An aspartate in the loop leading into a helix gives this target site its most distinctive feature: a negative charge beside a mostly uncharged helical face. The target is a DUF3253 domain-containing protein from Limnobacter, and the binder is a nanobody that meets it with three loops, CDR1, CDR2 and CDR3.

Target sequence: MNSADIDLPNAILTLLAQRRAGASICPSEVARQVGGADWRSWMEPVRQAGRQLAQEGRLRVTQKDATLDPTKPWHGAIRFRLPD

Starting binder sequence: QVQLVETGGGLVQAGGSLRLSCAASGSISSINYIGWFRQAPGKEREFVATISWIVGNTYYADSVKGRFTISRDNGKNMVYLQMHSLKPEDTAIYYCAATNTFLRSRASSYAYWGQGTQVTVSS

Modelled complex:
Amino acid sequence: MNSADIDLPNAILTLLAQRRAGASICPSEVARQVGGADWRSWMEPVRQAGRQLAQEGRLRVTQKDATLDPTKPWHGAIRFRLPD
Amino acid sequence: QVQLVETGGGLVQAGGSLRLSCAASGSISSINYIGWFRQAPGKEREFVATISWIVGNTYYADSVKGRFTISRDNGKNMVYLQMHSLKPEDTAIYYCAATNTFLRSRASSYAYWGQGTQVTVSS
Repeated sequence: MNSADIDLPNAILTLLAQRRAGASICPSEVARQVGGADWRSWMEPVRQAGRQLAQEGRLRVTQKDATLDPTKPWHGAIRFRLPD
Repeated sequence: QVQLVETGGGLVQAGGSLRLSCAASGSISSINYIGWFRQAPGKEREFVATISWIVGNTYYADSVKGRFTISRDNGKNMVYLQMHSLKPEDTAIYYCAATNTFLRSRASSYAYWGQGTQVTVSS
């Protein structure tokens, strides 16, 4: 099983849908769900899936309460949220 | 355990329409996808369409895009496959299937299967 086969966009959206309105999740929560003990290797695929969803308008990526532009590089800890 | 029961198969002329239904029951709260696979005589089971159960996103095999529509009714635990512009090549046993994985298009990732319903498209 590899990252190309796992529906990471739906894993992100499913986890968010299970949380209360307005909640955010860390990419590592998704990575641990799909990767178990190997979760660190899933961090970058999950971040890229989040970027793709944000480019499609289906997700907001935030850092310290600021919404990040999904077409530009970002660094450091981010969170995923459903759009406003 | 999840149980799936298909209805709606039958005989139809090419160009015609059918609507398949799948009734789901049991522990469906952990299911990520419910979808449809089909198997023609002498061929392997192939992906047709699936819907993410909680989120509602739809996914289709290239061979059915534009002709088939998958939908769900979470309140009734139903998944539907509306088929239009049917071709003889669509003739197969259609299976409803469910998975708790995020591998949406692989038959081997689907743990729960219905009995199948025959769809026959005559020319």

The aspartate is D7. Near it in the same loop are A4, D5 and I6. The helix that follows presents N10, A11, L13, T14, L15, A17 and Q18, and a second helix adds Q33 and V34. Binder residues are numbered sequentially along the chain shown, not by an antibody scheme.

The structures here are models, and whether a change helps, hurts or does nothing for binding is also computed, not measured.

### Candidate 1: S52V + F102I

What happens when S52 in CDR2 becomes valine and F102 in CDR3 becomes isoleucine?

Result: The pair is predicted to be deleterious, so the parent sequence stays as it is. In the parent sequence, S52 makes only slight contact with the target's N10. F102 lies against N10, A11 and T14, and its backbone hydrogen-bonds with that of D7. With both changes, the model no longer settles on a binding pose. Isoleucine, smaller and without a ring, may fill the space by the helix less well, but the two changes are not separated.

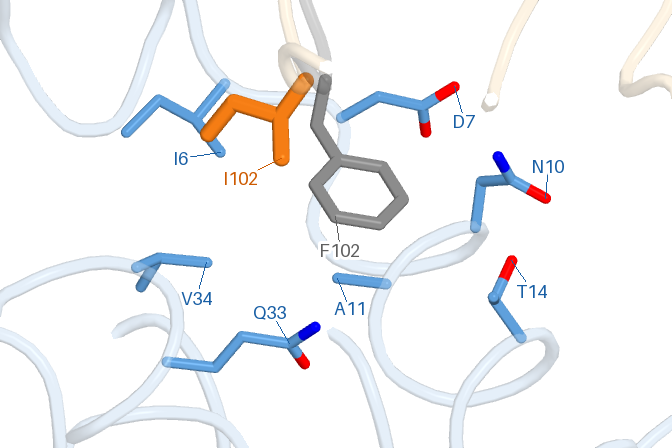
Close-up of F102I laid onto the earlier design's pose, with the old side chain in gray, the new one in orange and target residues in blue, including D7, N10, A11 and T14. Each close-up shows one of several predicted models, with close polar atoms joined by dashes; the discussion ignores those that don't recur across predictions.

### Candidate 2: Y33R + R104S

What if Y33 in CDR1 becomes arginine while R104 in CDR3 becomes serine?

Result: Together these changes are predicted to be damaging, and the parent sequence is kept. Y33 starts out hydrogen-bonded to D7 and N10 and resting against both. R104 forms a salt bridge with D7. Neither contact survives in a dependable model. Serine carries no charge to pair with D7, which may contribute, although Y33R could equally be at fault.

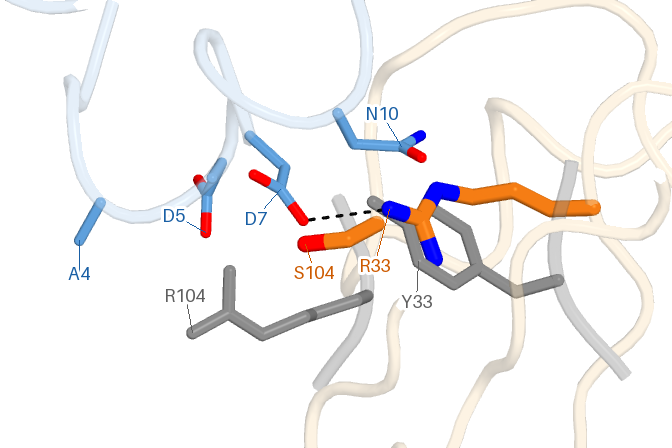
Close-up of Y33R and R104S, with target residues A4, D5, D7 and N10.

### Candidate 3: Y59S + R106N

Can Y59 in CDR2 shrink to serine while R106 in CDR3 gives up its charge for asparagine?

Result: This candidate is predicted to be neutral, and the parent sequence is not replaced. Y59 touches D7 and N10 only lightly, and S59 has no steady contact at all. R106 begins with a salt bridge to D5, whereas N106 merely grazes it. Elsewhere, S52 gains a hydrogen bond to N10, S105 gains one to D5, and F102 now reaches Q33. These gains may offset the lost charge pairing.

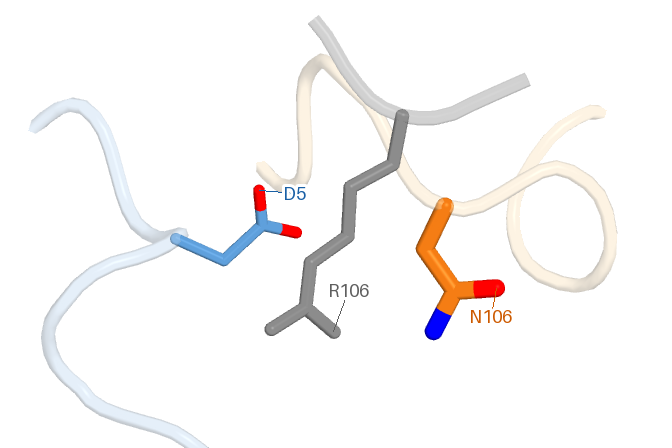
Close-up of R106N beside the target's D5.

### Candidate 4: F102L + R106A

Now both residues lie in CDR3: F102 becomes leucine and R106 becomes alanine. Does the interface hold?

Result: The combination is predicted to be harmful, and the parent sequence remains. It puts at risk the contact of F102 with N10, A11 and T14 and the salt bridge from R106 to D5. The model finds no reliable arrangement for the new pair. Alanine can neither pair with D5 nor reach as far as arginine, which may matter here, but leucine changes the other contact at the same time.

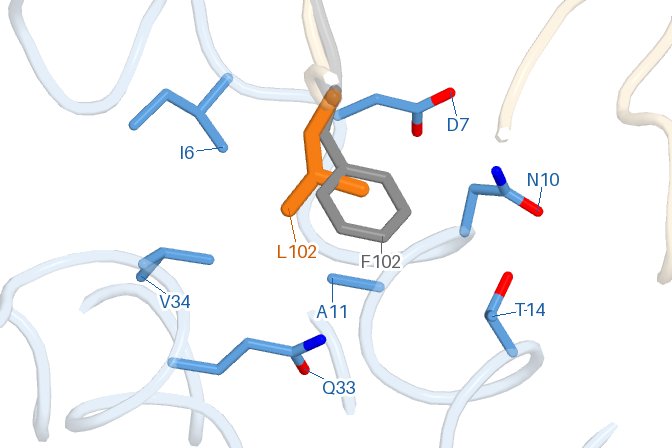
Close-up of F102L laid onto the earlier design's pose, with target residues including D7, N10, A11 and T14.

### Candidate 5: Y33R + R104Y

Suppose Y33 again becomes arginine, but R104 becomes tyrosine. Does an aromatic residue at 104 serve?

Result: These changes are predicted to be deleterious, leaving the parent sequence in place. Y33 loses its modelled hydrogen bonds to D7 and N10, and R104 its salt bridge with D7, as the predicted pose becomes uncertain. Tyrosine is large and polar but normally uncharged, so it cannot replace the charge pairing. The share of the harm due to Y33R remains unknown.

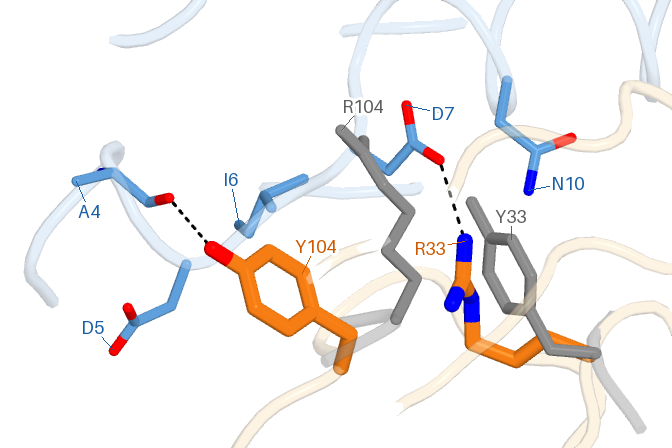
Close-up of R104Y and Y33R, with target residues including D5, D7 and N10.

### Candidate 6: F102K + R104H

What if F102 in CDR3 becomes lysine and its near neighbor R104 becomes histidine?

Result: The double change is predicted to be damaging; the parent sequence carries on. F102 had been lying against N10, A11 and T14, and R104 had been paired with D7. Neither set of contacts can be placed with confidence afterwards. A charged lysine is probably a poor substitute for phenylalanine against A11, though histidine's weaker hold on positive charge could also play a part.

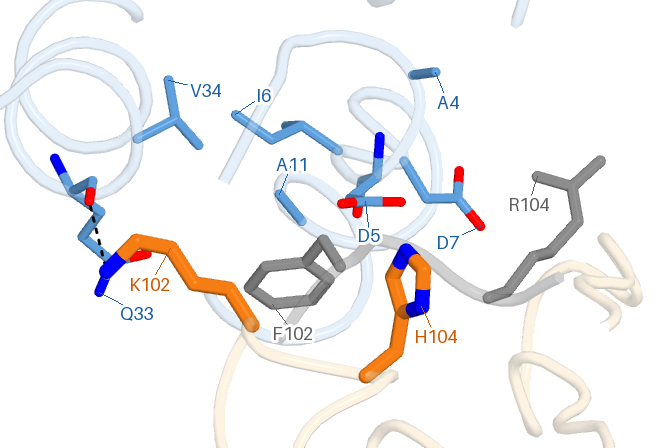
Close-up of F102K and R104H, with target residues including D5, D7, A11 and Q33.

### Candidate 7: F102Y + R106M

Tyrosine keeps the ring at position 102. Can it work alongside methionine in place of R106?

Result: This candidate is predicted to be harmful, and the parent sequence stands. The original F102 contacts with N10, A11 and T14 and the R106 salt bridge with D5 give way to an unsettled model. Methionine has length but no charge for D5, a plausible weakness. Because F102Y comes along with it, the result does not show whether the added hydroxyl is acceptable.

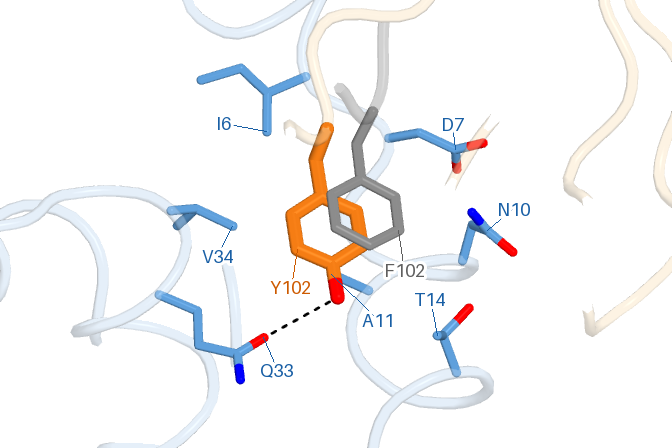
Close-up of F102Y, with target residues including D7, N10, A11 and T14.

### Candidate 8: Y33F + F102L

What follows when Y33 in CDR1 loses only its hydroxyl, as phenylalanine, and F102 in CDR3 becomes leucine?

Result: The two changes are predicted to be deleterious, and the parent sequence is retained. Y33 had hydrogen bonds to D7 and N10, while F102 covered N10, A11 and T14. No trustworthy pose replaces them. Phenylalanine cannot make the side-chain hydrogen bonds that tyrosine can, which may explain part of the loss; the rest could come from F102L.

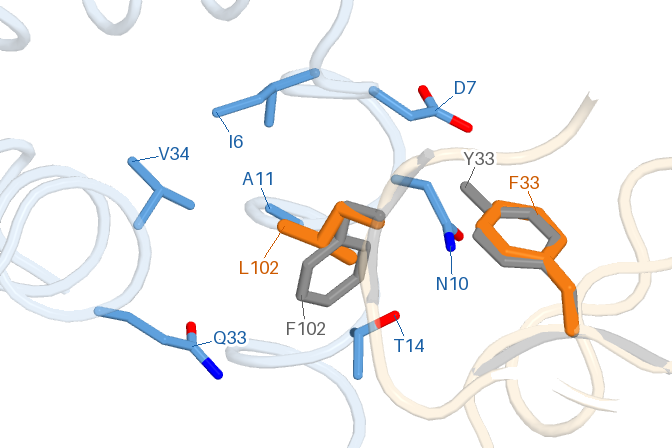
Close-up of F102L and Y33F laid onto the earlier design's pose, with target residues including D7, N10, A11 and T14.

### Candidate 9: I54W + F102L

Could a larger I54W in CDR2 make up for a smaller F102L in CDR3?

Result: The exchange is predicted to be damaging, so the parent sequence is unchanged. I54 has only light contact with T14, A17 and Q18, while F102 makes broader contact with N10, A11 and T14. The new pair yields no dependable placement. Tryptophan's bulk may be hard to fit beside the helix, but F102L is an equally open suspect.

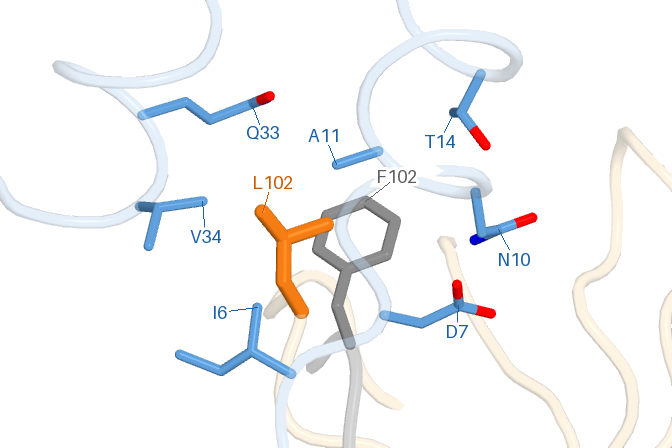
Close-up of F102L, with target residues including D7, N10, A11 and T14.

### Candidate 10: N57T + R104K

What if N57 in CDR2 becomes threonine and R104 in CDR3 becomes lysine?

Result: This pair is predicted to be highly beneficial, and it becomes the new parent sequence. T57 keeps the hydrogen bond to the target's R58 that N57 had. K104 still rests against D7, though the salt bridge is no longer modelled, and S52 gains a hydrogen bond to N10. Keeping a positive charge near the acidic loop may help. Still, these modest contact changes do not fully explain so large a gain, nor do they say which change drives it.

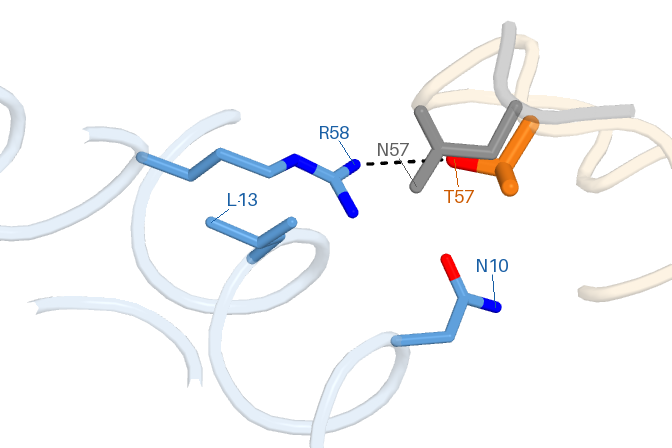
Close-up of N57T, with target residues N10, L13 and R58.

### Candidate 11: S52D + V55I

In CDR2, S52 becomes aspartate and V55 becomes isoleucine. Does the loop gain or lose by it?

Result: The changes are predicted to be advantageous, and they are carried forward. S52 hydrogen-bonds to N10; D52 does so to both N10 and T14. V55 touches L13 and T14, and the larger I55 also reaches N10. T57 and Y59 gain hydrogen bonds to N10, while Y33 loses its contacts with D7 and its packing against N10. The fuller CDR2 contact with the helix plausibly outweighs that loss.

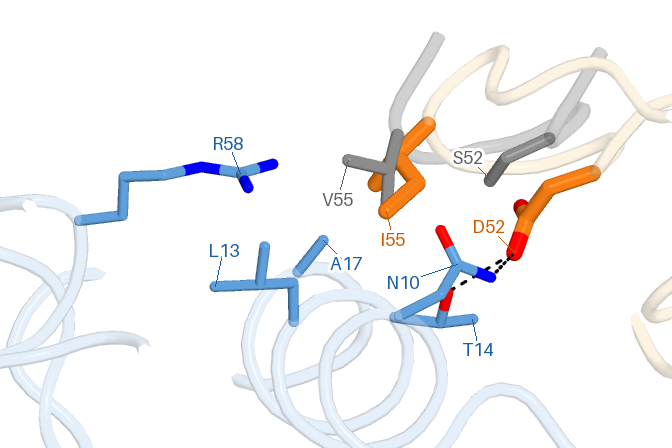
Close-up of V55I and S52D, with target residues including N10, L13 and T14.

### Candidate 12: I54S + K104S

With the parent sequence updated, can serine replace both I54 in CDR2 and K104 in CDR3?

Result: It is predicted to be severely harmful, and the parent sequence is kept. I54 now sits against T14 and Q18. The K104 side chain hydrogen-bonds to the backbone of A4 and D5, and its own backbone also bonds to D5. The model loses its grip on this arrangement. Serine is too short to stand in for lysine's long, charged side chain, a likely factor, though I54S also removes nonpolar surface.

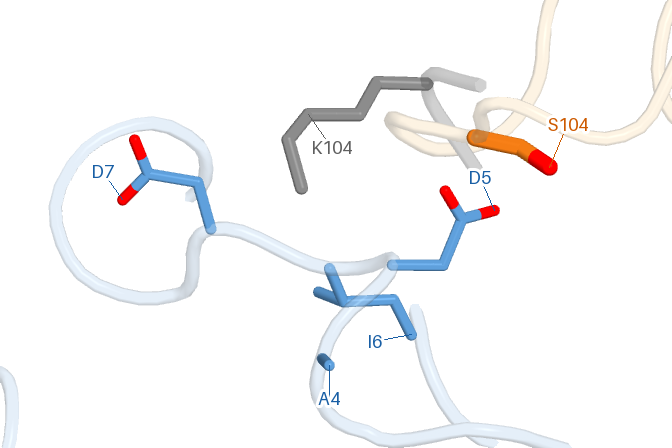
Close-up of K104S laid onto the earlier design's pose, with target residues A4, D5, I6 and D7.

### Candidate 13: T57V + S105I

Valine closely matches threonine in shape. What if it replaces T57 in CDR2 while S105 in CDR3 becomes isoleucine?

Result: The pair is predicted to be strongly deleterious, and it goes no further. T57 hydrogen-bonds to N10 and rests against it. S105 bonds to D5 through both its backbone and its side chain. After the changes, no consistent binding mode emerges. Both new side chains are nonpolar and cannot make those side-chain hydrogen bonds, a reasonable explanation that does not divide the blame.

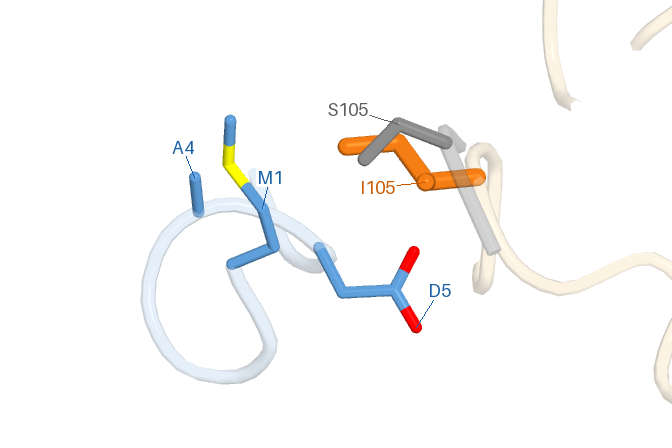
Close-up of S105I, with target residues M1, A4 and D5.

### Candidate 14: N32R + I54Y

What if N32 in CDR1 becomes arginine and I54 in CDR2 becomes tyrosine?

Result: Together they are predicted to be severely damaging, so the parent sequence holds. N32 only brushes T14 and Q18, and I54 makes fuller contact with the same two residues. The computed complex loses its definition once both change. Two larger side chains may crowd this stretch of helix, but the candidate cannot show which one matters more.

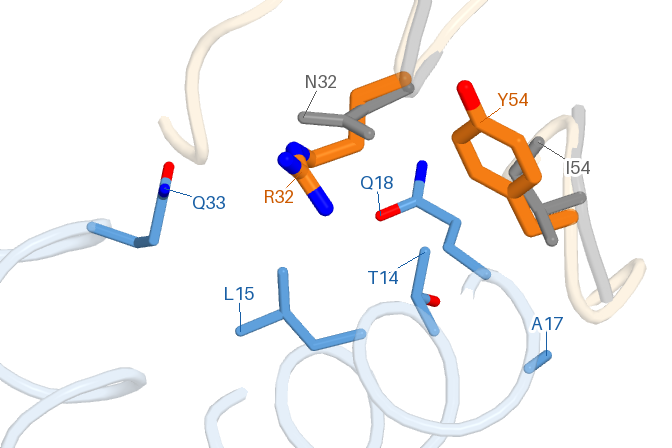
Close-up of N32R and I54Y laid onto the earlier design's pose, with target residues including T14, A17 and Q18.

### Candidate 15: I55A + F102N

How does the interface respond if I55 in CDR2 is cut back to alanine and F102 in CDR3 becomes asparagine?

Result: The response is predicted to be strongly harmful, and the parent sequence survives intact. I55 covers N10, L13 and T14. F102 now reaches A11, T14, L15, Q33 and V34, touching both helices. Neither contact can be modelled reliably after the changes. The likely reason is lost nonpolar bulk, although the share belonging to each position is unresolved.

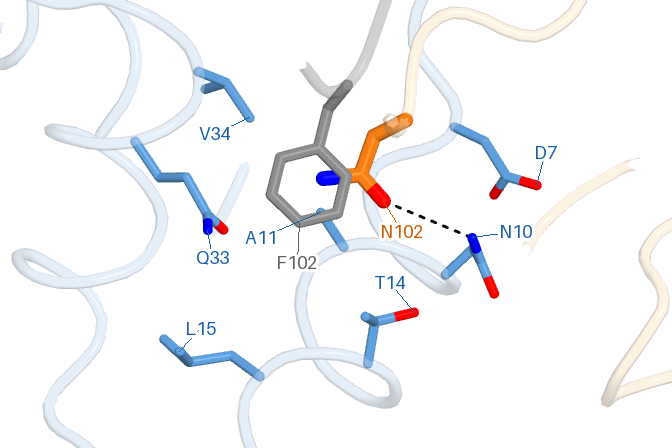
Close-up of F102N, with target residues including A11, T14, L15, Q33 and V34.

### Candidate 16: L103H + S105R

In CDR3, what if L103 becomes histidine and S105 becomes arginine?

Result: The outcome is predicted to be neutral, and the parent sequence is not replaced. L103 lies against M1, D5 and I6; H103 gives up M1 but gains a hydrogen bond to D5. R105 keeps only the backbone hydrogen bond to D5, without the side-chain one S105 had. R106 gains a backbone bond to D5 but no longer lies against it, and K104 loses its side-chain bond to the D5 backbone. The gains and losses may roughly cancel.

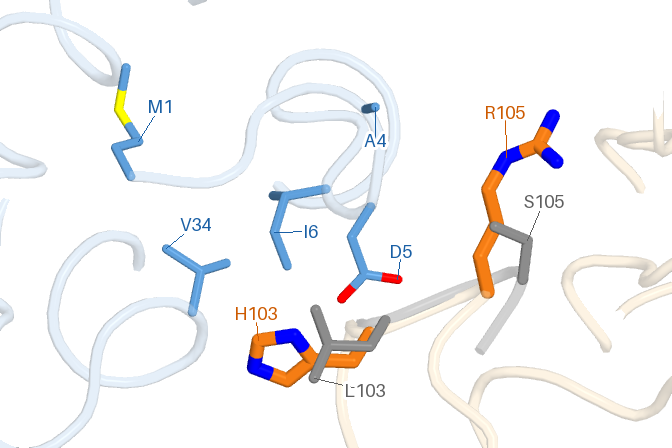
Close-up of L103H and S105R, with target residues including M1, D5 and I6.

### Candidate 17: N32I + L103R

What if N32 in CDR1 becomes isoleucine and L103 in CDR3 becomes arginine?

Result: This pair is predicted to be helpful, and it becomes the parent sequence. I32 touches T14 and Q18 as lightly as N32 did. R103 stays against I6, leaves M1 and D5, and hydrogen-bonds to the backbone of V34. Y33 loses its bond to N10, I55 its contact with N10, and K104 its side-chain bond to the D5 backbone. Arginine's long polar side chain may make the new reach to V34 possible, but the contacts do not clearly show why the balance is favorable.

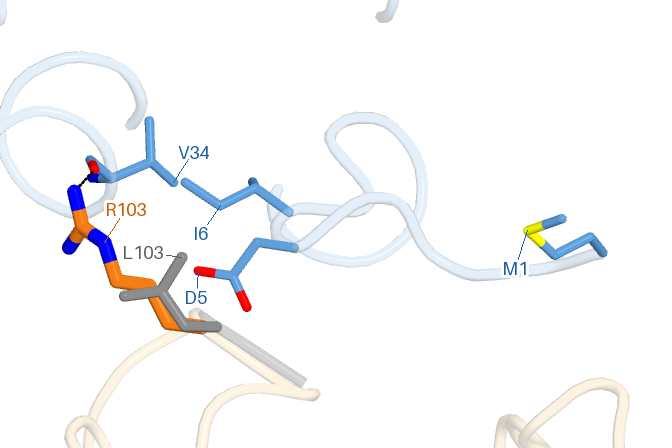
Close-up of L103R, with target residues M1, D5, I6 and V34.

### What this target wants from a binder

The best design overall combines candidates 10, 11 and 17: N32I, S52D, V55I, N57T, L103R and R104K. It is predicted to be a far stronger binder than the starting sequence.

Final binder sequence: QVQLVETGGGLVQAGGSLRLSCAASGSISSIIYIGWFRQAPGKEREFVATIDWIIGTTYYADSVKGRFTISRDNGKNMVYLQMHSLKPEDTAIYYCAATNTFRKSRASSYAYWGQGTQVTVSS

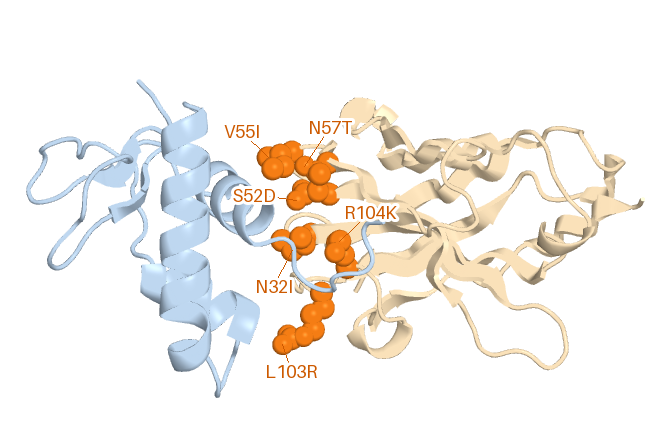
The whole final complex, with the target in pale blue, the binder in pale orange and the side chains that differ from the start as orange spheres.

The predictions favor a CDR2 that offers the first helix both polar and nonpolar side chains. D52 and T57 supply hydrogen bonds around N10 and T14, while I54 and I55 supply nonpolar contact. Serine, tyrosine and tryptophan at 54, and alanine at 55, all appear in failed candidates, but always with a second change.

In CDR3, F102 sits between the two helices. Isoleucine, leucine, lysine, tyrosine and asparagine there all coincide with losses, so keeping phenylalanine is the cautious choice, though no candidate tests it alone. At 104, facing the acidic loop, lysine belongs to the best design, whereas serine, tyrosine and histidine appear only in losing pairs. A long, positively charged side chain is therefore favored. At 103, arginine is favored in company with N32I, and histidine is tolerated with S105R.

Some positions call for more caution. R106 pairs with D5, yet asparagine is tolerated there alongside Y59S, so that charge may be useful without being essential. S105 accepts arginine in one pair, while isoleucine appears in a failed one. Changes to Y33 always accompany losses, but its own contacts fade as the design improves, so its importance is unsettled.

What the predictions advise against is removing positive charge at 104, or trading away F102 and the nonpolar CDR2 contacts, without a clear replacement.